Researcher: How does an antibody grip a surface where acidic and basic side chains are interspersed with aromatic and aliphatic ones? That is the problem at this site on a YceD family protein from Fusobacterium.

The target sequence is: MKIRLSEIDVVNTKKFEYEISHLEDIQLIGNVTVEGTIQKDKNEYIVFGKYSAKISTTCVRCLSPLEVELKDKDFYGVAINERDYQEYLDGLDKQGLMDDRDYIEVRDDELDIDEIVREQLILDMPQYPSCTPKCEDETYLEKYSGEETDSRWAGLMNIKINN

The starting Fv, with heavy (HC) and light (LC) variable domains, is: VH: EVQLVESGGGLVQPGGSLRLSCAASGFKHPIPFAHWVRQAPGKGLEWVARIMVQLGDTNYADSVKGRFTISADTSKNTAYLQMNSLRAEDTAVYYCARGGSGKHPYFFFYWGQGTLVTVSS VL: DIQMTQSPSSLSASVGDRVTITCRASQDVVNKLAWYQQKPGKAPKLLIYSTSTLQSGVPSRFSGSGSGTDFTLTISSLQPEDFATYYCQQADSKPRTFGQGTKVEIK

Predicted starting complex, target first:
């Protein structure tokens, strides 16, 4: 879903609720549900809300298919137009200071809410998805038992287990 | 410059009610999220409640569900915690807290100084 | 709920010592881990967020590390003003949860 900043200039605040059927490079199970608000504050457009999604991935231990459920996750961003984003970048270079804000550059007056959600979803994914509490079919573990069955897998397990 | 100021704490009998306020000042932008965190005397920190202000979405710790209600008034830059059916175990310093900007709204960058709630006969 | 377990519960150390505090989560918190310092009678203060990012104004002797479920706060050279209780906090799942705290005492 795309929202024009010029619309927000007129209405000042807009609530949105919708579903996403496809996100680039993400294996969705069903739709992503999204609910949020965009609010104008001076030259900034504050976006915040929540999303829920189910993602198909692979267990890092047994390589079986795995569903990851991301439920009721927050997202938050501050969008500014292309000109103000360039001024922000120029200010960083001259002062050597980092603002604690993470600005979203909006080109062509269009803010892509789907991309804000996609970026947050990537941050919310477990780094090492695994079956819980344990893998259902240990046959995979038996077939790949021994140090050479999967050196990448065994190396990751050894690193994590040793600590 | 940035301040969060809690008020409304005090002594109350079990079964009583109190309303806490958290006034925000010095922030350049509206409060997107407001949190309450409590600390019983000599104990650790316990998250209590959150509101996503404009959306009205709320979350509560299980220990307070059905008894506490978080709300906010955007025109006053103030969040509230209505505490009903108070119990001795609700005795604590109540802090309000706010997240930072950007993609990290869920860490507590700003804290008030706290207000003491004592639930005792 | 994600349980956060800190170790040790308390420690005593001398000025100049290297201090290490650990925090274990009951499940992967996807690097959404913060550390707070609290001095007696004061509000908590954010030290580190996103596992290892130092908050503005925090001395560089503080550092954070870890991943997945295991996290560490390190004070490279303990100073007298570092007498405090330290809390970890996960921000991956609701409710947000804190560790039980680690009290650092100066010998």
């Amino acid at each position: 879903m795309k929202i024009r900043l010029s619309e927000i200039d007129v209405v000042n605040t807009k609530k949105f609720e919708y579903e996403i059927s496809h996100l680039e490079d993400i294996q969705l199970i069903g739709n992503v549900t999204v609910e949020g608000t965009i609010q104008k504050d001076k030259n900034e457009y504050i976006v915040f809300g929540k999303y829920s999604a189910k993602i198909s991935t692979t267990c890092v231990r047994c390589l079986s298919p795995l569903e990851v459920e991301l439920k009721d996750k927050d997202f938050y961003g501050v969008a500014i137009n292309e000109r103000d984003y360039q001024e922000y970048l120029d200010g960083l270079d001259k002062q050597g200071l980092m603002d604690d804000r993470d600005y979203i550059e909006v080109r062509d007056d269009e803010l892509d809410i789907d991309e804000i959600v996609r970026e947050q979803l990537i941050l919310d994914m477990p780094q090492y998805p695994s079956c819980t509490p344990k893998c259902e079919d240990e046959t995979y573990l038996e077939k790949y038992s021994g140090e050479e069955t999967d050196s990448r897998w065994a190396g990751l397990m050894n690193i994590k287990i040793n600590n | 410059e940035v301040q969060l100021v809690e008020s409304g704490g005090g002594l109350v009998q079990p079964g009583g009610s109190l309303r806490l306020s958290c006034a925000a000042s010095g922030f350049k932008h509206p409060i997107p999220f407001a949190h309450w965190v409590r600390q019983a005397p000599g104990k650790g920190l316990e998250w209590v409640a959150r509101i996503m202000v404009q959306l009205g979405d709320t979350n509560y710790a299980d220990s307070v569900k059905g008894r506490f209600t978080i709300s906010a008034d955007t025109s006053k830059n103030t969040a509230y915690l209505q505490m009903n059916s108070l119990r001795a175990e609700d005795t604590a310093v109540y802090y309000c807290a706010r997240g930072g900007s950007g993609k990290h709204p869920y860490f507590f960058f700003y804290w008030g100084q706290g207000t003491l709630v004592t639930v005792s006969s | 709920d994600i349980q956060m377990t800190q170790s040790p519960s308390s420690l005593s150390a001398s000025v100049g010592d290297r201090v290490t505090i650990t925090c274990r989560a009951s499940q992967d918190v996807v690097n959404k881990l913060a550390w707070y310092q609290q001095k007696p009678g004061k509000a908590p203060k954010l030290l580190i967020y996103s596992t290892s990012t130092l908050q503005s104004g925090v001395p560089s002797r503080f550092s954070g590390s870890g991943s997945g479920t295991d996290f560490t706060l390190t004070i490279s050279s303990l100073q007298p003003e570092d007498f405090a209780t330290y809390y970890c906090q996960q921000a991956d799942s609701k409710p947000r949860t804190f560790g039980q705290g680690t009290k650092v005492e100066i010998k």

Modeller: It has to accommodate charges and cover nonpolar patches at once, across strands, a helix and nearby loops. Nothing here comes from an assay; all structures and binding effects are model predictions. Numbering runs sequentially along each chain, without an antibody scheme.

At the start, HC P32 and M52 lie against target F48, while HC R50, LC K94 and LC R96 form salt bridges with target D74. LC K32 pairs with target D124 on the helix. Each step is compared with the template, the best design so far.

Researcher: Where does the HC S101L variant, in CDR-H3, land relative to the template?

Modeller: On par, in the prediction. The serine only grazes target Y76 and R101, whereas leucine rests against the Y76 ring. That is a reasonable nonpolar pairing, but apparently too minor to matter, and the template is unchanged.

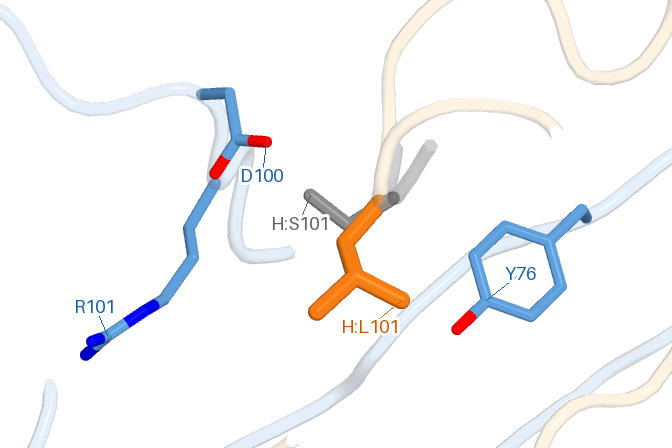
HC S101L near target Y76, D100 and R101, with the old side chain in gray, the new one in orange and target residues in blue. In every panel, a dashed line is a polar contact in that particular model; some don't hold up in repeat predictions, and the text doesn't count them.

Researcher: Does HC R50D, in CDR-H2, do anything to binding at all?

Modeller: Not really, it is predicted to be neutral. Arginine's salt bridge to target D74 disappears, and aspartate finds no lasting partner. LC K94 also loses its links to target D72, although HC D57 no longer sits close to that same acid. Relief of this repulsion may offset the losses, or the other basic residues may suffice for D74. R50 stays.

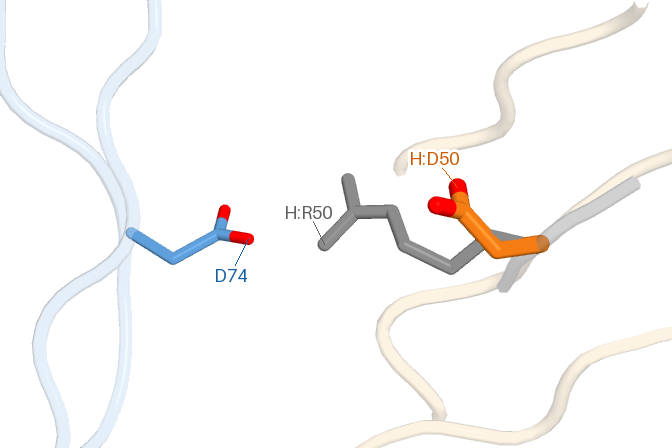
HC R50D beside target D74.

Researcher: Does LC D28E, in CDR-L1, reduce affinity for the target?

Modeller: Yes, it reduces the predicted affinity. Aspartate skims target P126, Q127 and Y128, while the longer glutamate merely brushes target T132. LC V30 comes off target D124, and HC Y106 gains hydrogen bonds to target Q120 and D124. This suggests a shifted pose, though the contacts do not show why it fares worse. D28 is retained.

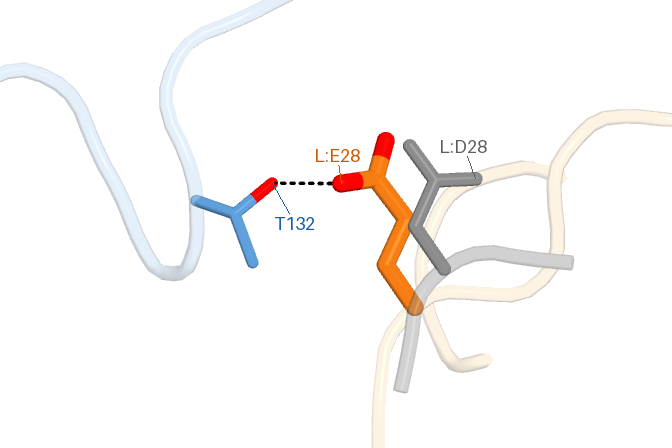
LC D28E with target T132, the old binder laid onto the new pose.

Researcher: Can you tell me whether HC H29S, in CDR-H1, improves or worsens binding?

Modeller: Neither; it looks neutral in the model. Histidine hydrogen-bonds to target E44 and R101 and leans on target I46 and R101. Serine keeps only the bond to E44, so a small polar side chain seems sufficient here. With nothing gained, the template keeps H29.

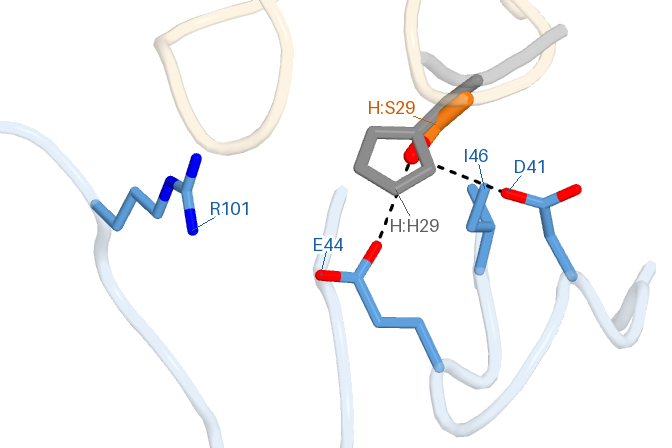
HC H29S among target D41, E44, I46 and R101.

Researcher: Tighter or looser binding after LC D92Y, in CDR-L3?

Modeller: Tighter, by prediction. Aspartate makes a salt bridge with target K73. Tyrosine gives that up but preserves the backbone hydrogen bond to K73, lies against both K73 and target D124, and hydrogen-bonds to the D124 backbone. LC K32 also gains a bond to the backbone of target L123. A ring tipped with a hydroxyl can span from strand to helix, which probably outweighs the lost charge pair. Y92 enters the template.

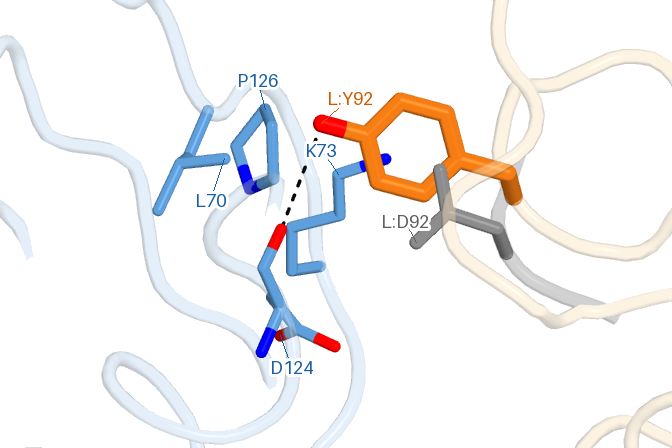
LC D92Y with target L70, K73, D124 and P126.

Researcher: Where does HC P105F, in CDR-H3, land against that template?

Modeller: Above it, as modelled. In this template proline hardly reaches target Y76, whereas phenylalanine lies along target D74, F75 and Y76. The salt bridge from LC R96 to D74 is lost, but covering this partly aromatic strand with a broad ring appears to be worth more. F105 is carried forward alongside LC Y92.

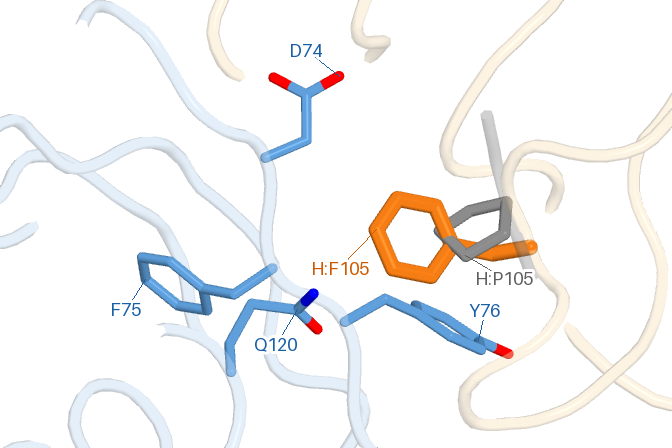
HC P105F with target D74, F75, Y76 and Q120.

Researcher: Does LC Y92L have any effect on binding?

Modeller: Yes, it is expected to weaken it. The backbone hydrogen bond to target K73 survives, as it needs no particular side chain. Leucine, however, loses the packing against K73 and target D124, along with the bond to the D124 backbone. Hydrophobicity alone seems insufficient, although this substitution cannot separate the ring's contribution from the hydroxyl's. Y92 stays.

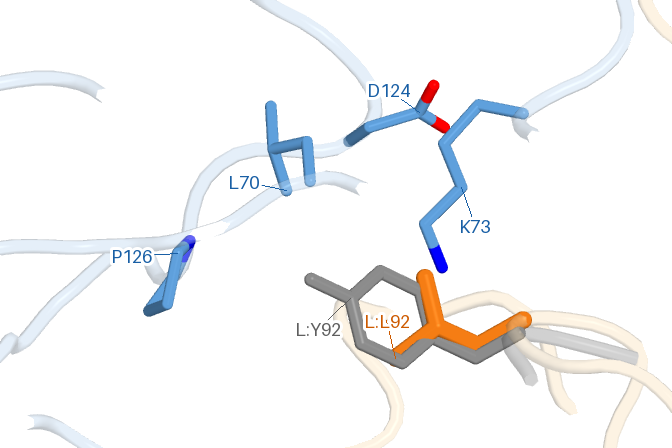
LC Y92L with target L70, K73, D124 and P126.

Researcher: Does HC F105L reduce affinity?

Modeller: Yes, the computed affinity falls. Leucine still covers target D74 and F75 but misses Y76, which HC S101 now touches. HC P30 leaves target I46, and LC V30 and K32 lose their packing and salt bridge, respectively, with target D124, while HC Y106 gains a hydrogen bond there. As with proline, the smaller side chain seems unable to fill the space, and here the wider interface shifts too. F105 remains.

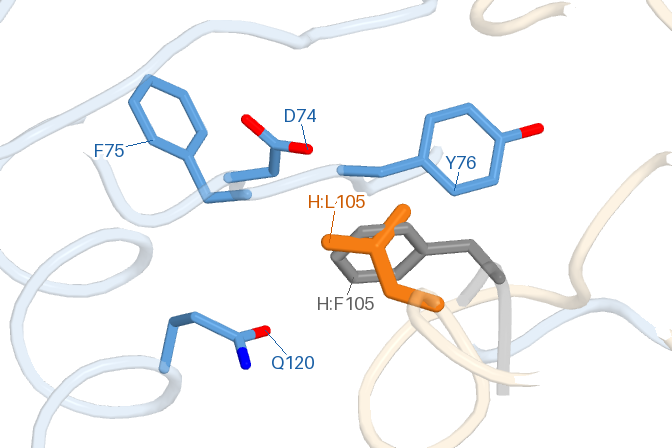
HC F105L with target D74, F75, Y76 and Q120.

Researcher: With both aromatics in place, does HC S101L improve or worsen binding?

Modeller: Neither; the prediction is again neutral. Serine has only a glancing contact with target R101, leucine has an equally faint one with target Y76, and HC P30 slips off target I46. Extra bulk seems to find little to do at this position, so S101 is kept.

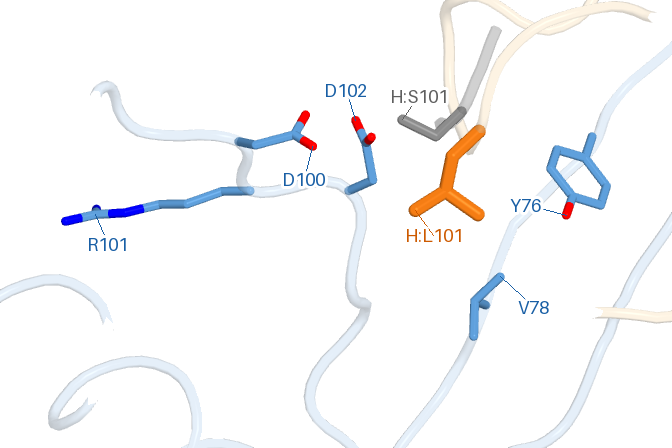
HC S101L near target Y76, V78, D100, R101 and D102.

Researcher: Tighter or looser after HC K28N, in CDR-H1?

Modeller: Neither, really, according to the model. Lysine hydrogen-bonds to target Y103 in a loop, while the shorter asparagine loses that bond and just grazes target D41. The bond probably contributes little, as is common when water can compete for the partners. The template keeps K28.

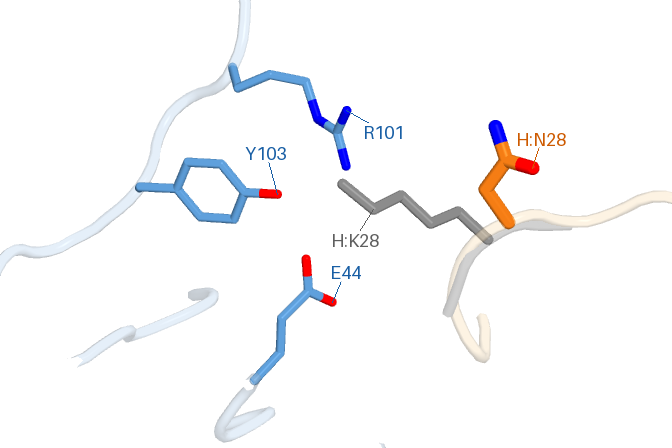
HC K28N near target E44, R101 and Y103.

Researcher: Where does LC D28E land on the current template?

Modeller: On par this time, as predicted. Aspartate scarcely meets target P126, whereas glutamate settles against target P126, Q127 and Y128 and hydrogen-bonds to the backbone of the latter two. HC P30 loses its contact with target I46. The richer contacts bring no net gain, perhaps because a carboxylate pays to shed water. The earlier penalty evidently depends on the surrounding design, and D28 stays.

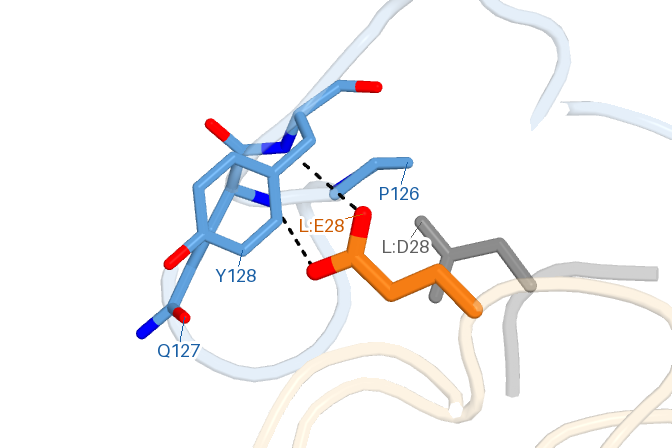
LC D28E beside target P126, Q127 and Y128.

Researcher: Does HC K28M do anything to binding?

Modeller: Not really, it is computed to be neutral. Methionine trades the hydrogen bond to target Y103 for packing against target R101, and HC F33 picks up target Y76. Charged, polar and nonpolar side chains all fare alike at HC position 28, suggesting a tolerant edge of the interface. The substitution is not adopted.

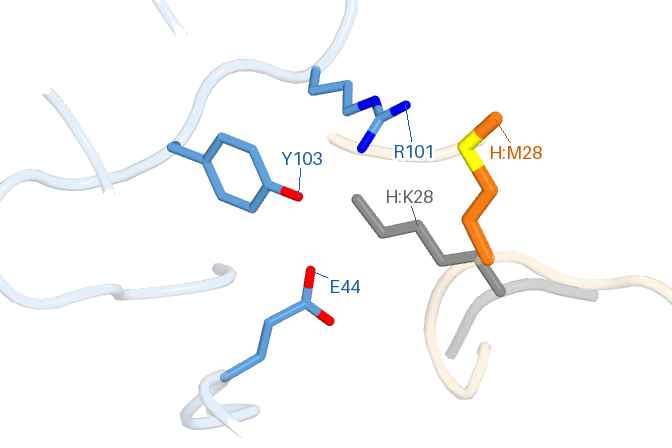
HC K28M near target E44, R101 and Y103.

Researcher: Does HC R50D reduce affinity in this background?

Modeller: No, it leaves the predicted affinity as is. Once more the salt bridge to target D74 goes, with no stable contact replacing it. LC K94 loses its salt bridge to target D72, and the close approach of HC D57 to D72 disappears. LC R96 already lacks its bridge to D74 in this template, so it is an unlikely explanation for the tolerance. These charge effects may be small or may cancel. R50 is retained.

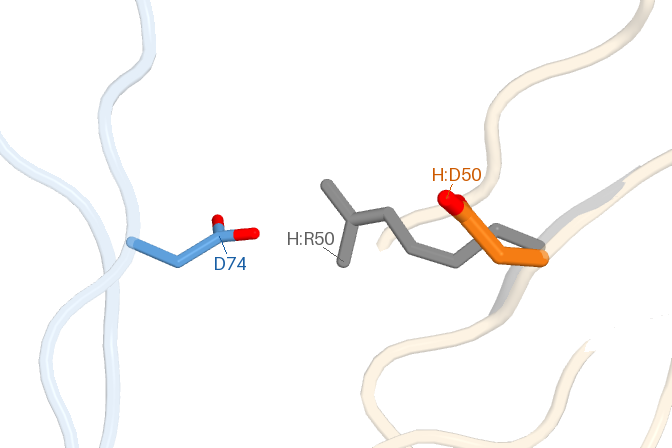
HC R50D beside target D74.

Researcher: Does HC P30S, in CDR-H1, improve or worsen binding?

Modeller: Neither; it appears neutral in the prediction. Proline sits against target D41 and I46, while serine only brushes those and target Q39 and Y76. HC F33 gains packing on Y76, which might compensate, or the proline contacts may simply matter little. P30 stays.

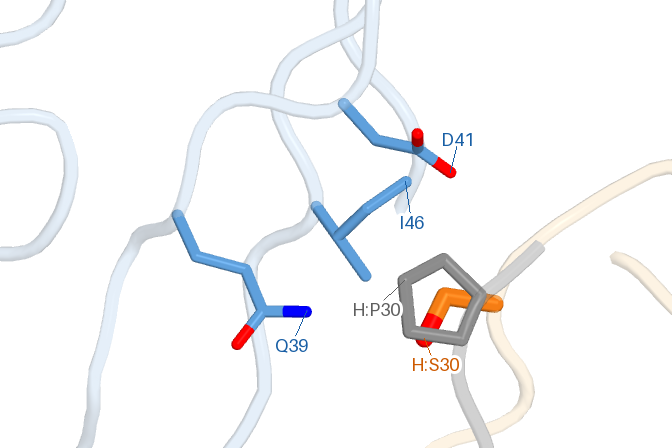
HC P30S with target Q39, D41 and I46.

Researcher: Which design is best overall?

Modeller: The one carrying LC D92Y and HC P105F. It is predicted to bind far better than the starting Fv, and its interface is modelled with confidence.

Its sequence is: VH: EVQLVESGGGLVQPGGSLRLSCAASGFKHPIPFAHWVRQAPGKGLEWVARIMVQLGDTNYADSVKGRFTISADTSKNTAYLQMNSLRAEDTAVYYCARGGSGKHFYFFFYWGQGTLVTVSS VL: DIQMTQSPSSLSASVGDRVTITCRASQDVVNKLAWYQQKPGKAPKLLIYSTSTLQSGVPSRFSGSGSGTDFTLTISSLQPEDFATYYCQQAYSKPRTFGQGTKVEIK

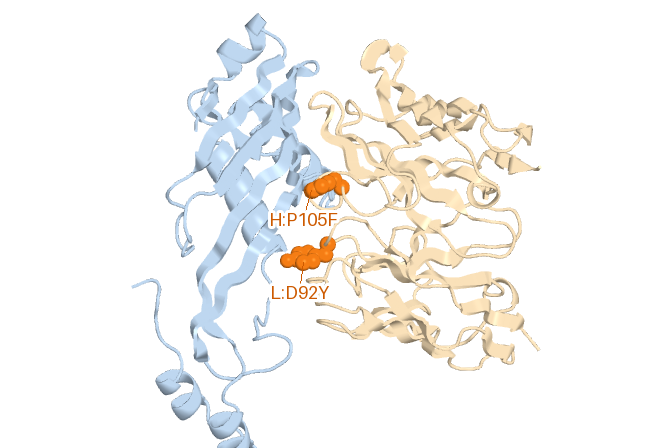
The whole final complex, with the target in pale blue, the binder in pale orange and the side chains that differ from the start as orange spheres.

Researcher: What does this target want from a binder, then?

Modeller: The predictions favor aromatic side chains in two places: phenylalanine at HC 105, lying along target D74, F75 and Y76, and tyrosine at LC 92, joining target K73 to D124 through packing and hydrogen bonding. Each is favored even at the cost of a salt bridge.

Around them, HC P32 and M52 cover target F48, HC D57 pairs with target K50, LC K94 with target D72 and D74, and LC K32 with target D124. Those binder positions are never varied here, so their individual worth is unknown. HC 28, 29, 30, 50 and 101 tolerate the substitutions tried without gaining from them.

The predictions argue against leucine at either aromatic position, and against glutamate at LC 28, which is neutral at best. They favor rings that fit across neighboring target residues over simply adding contacts at the edges or preserving every charge pair.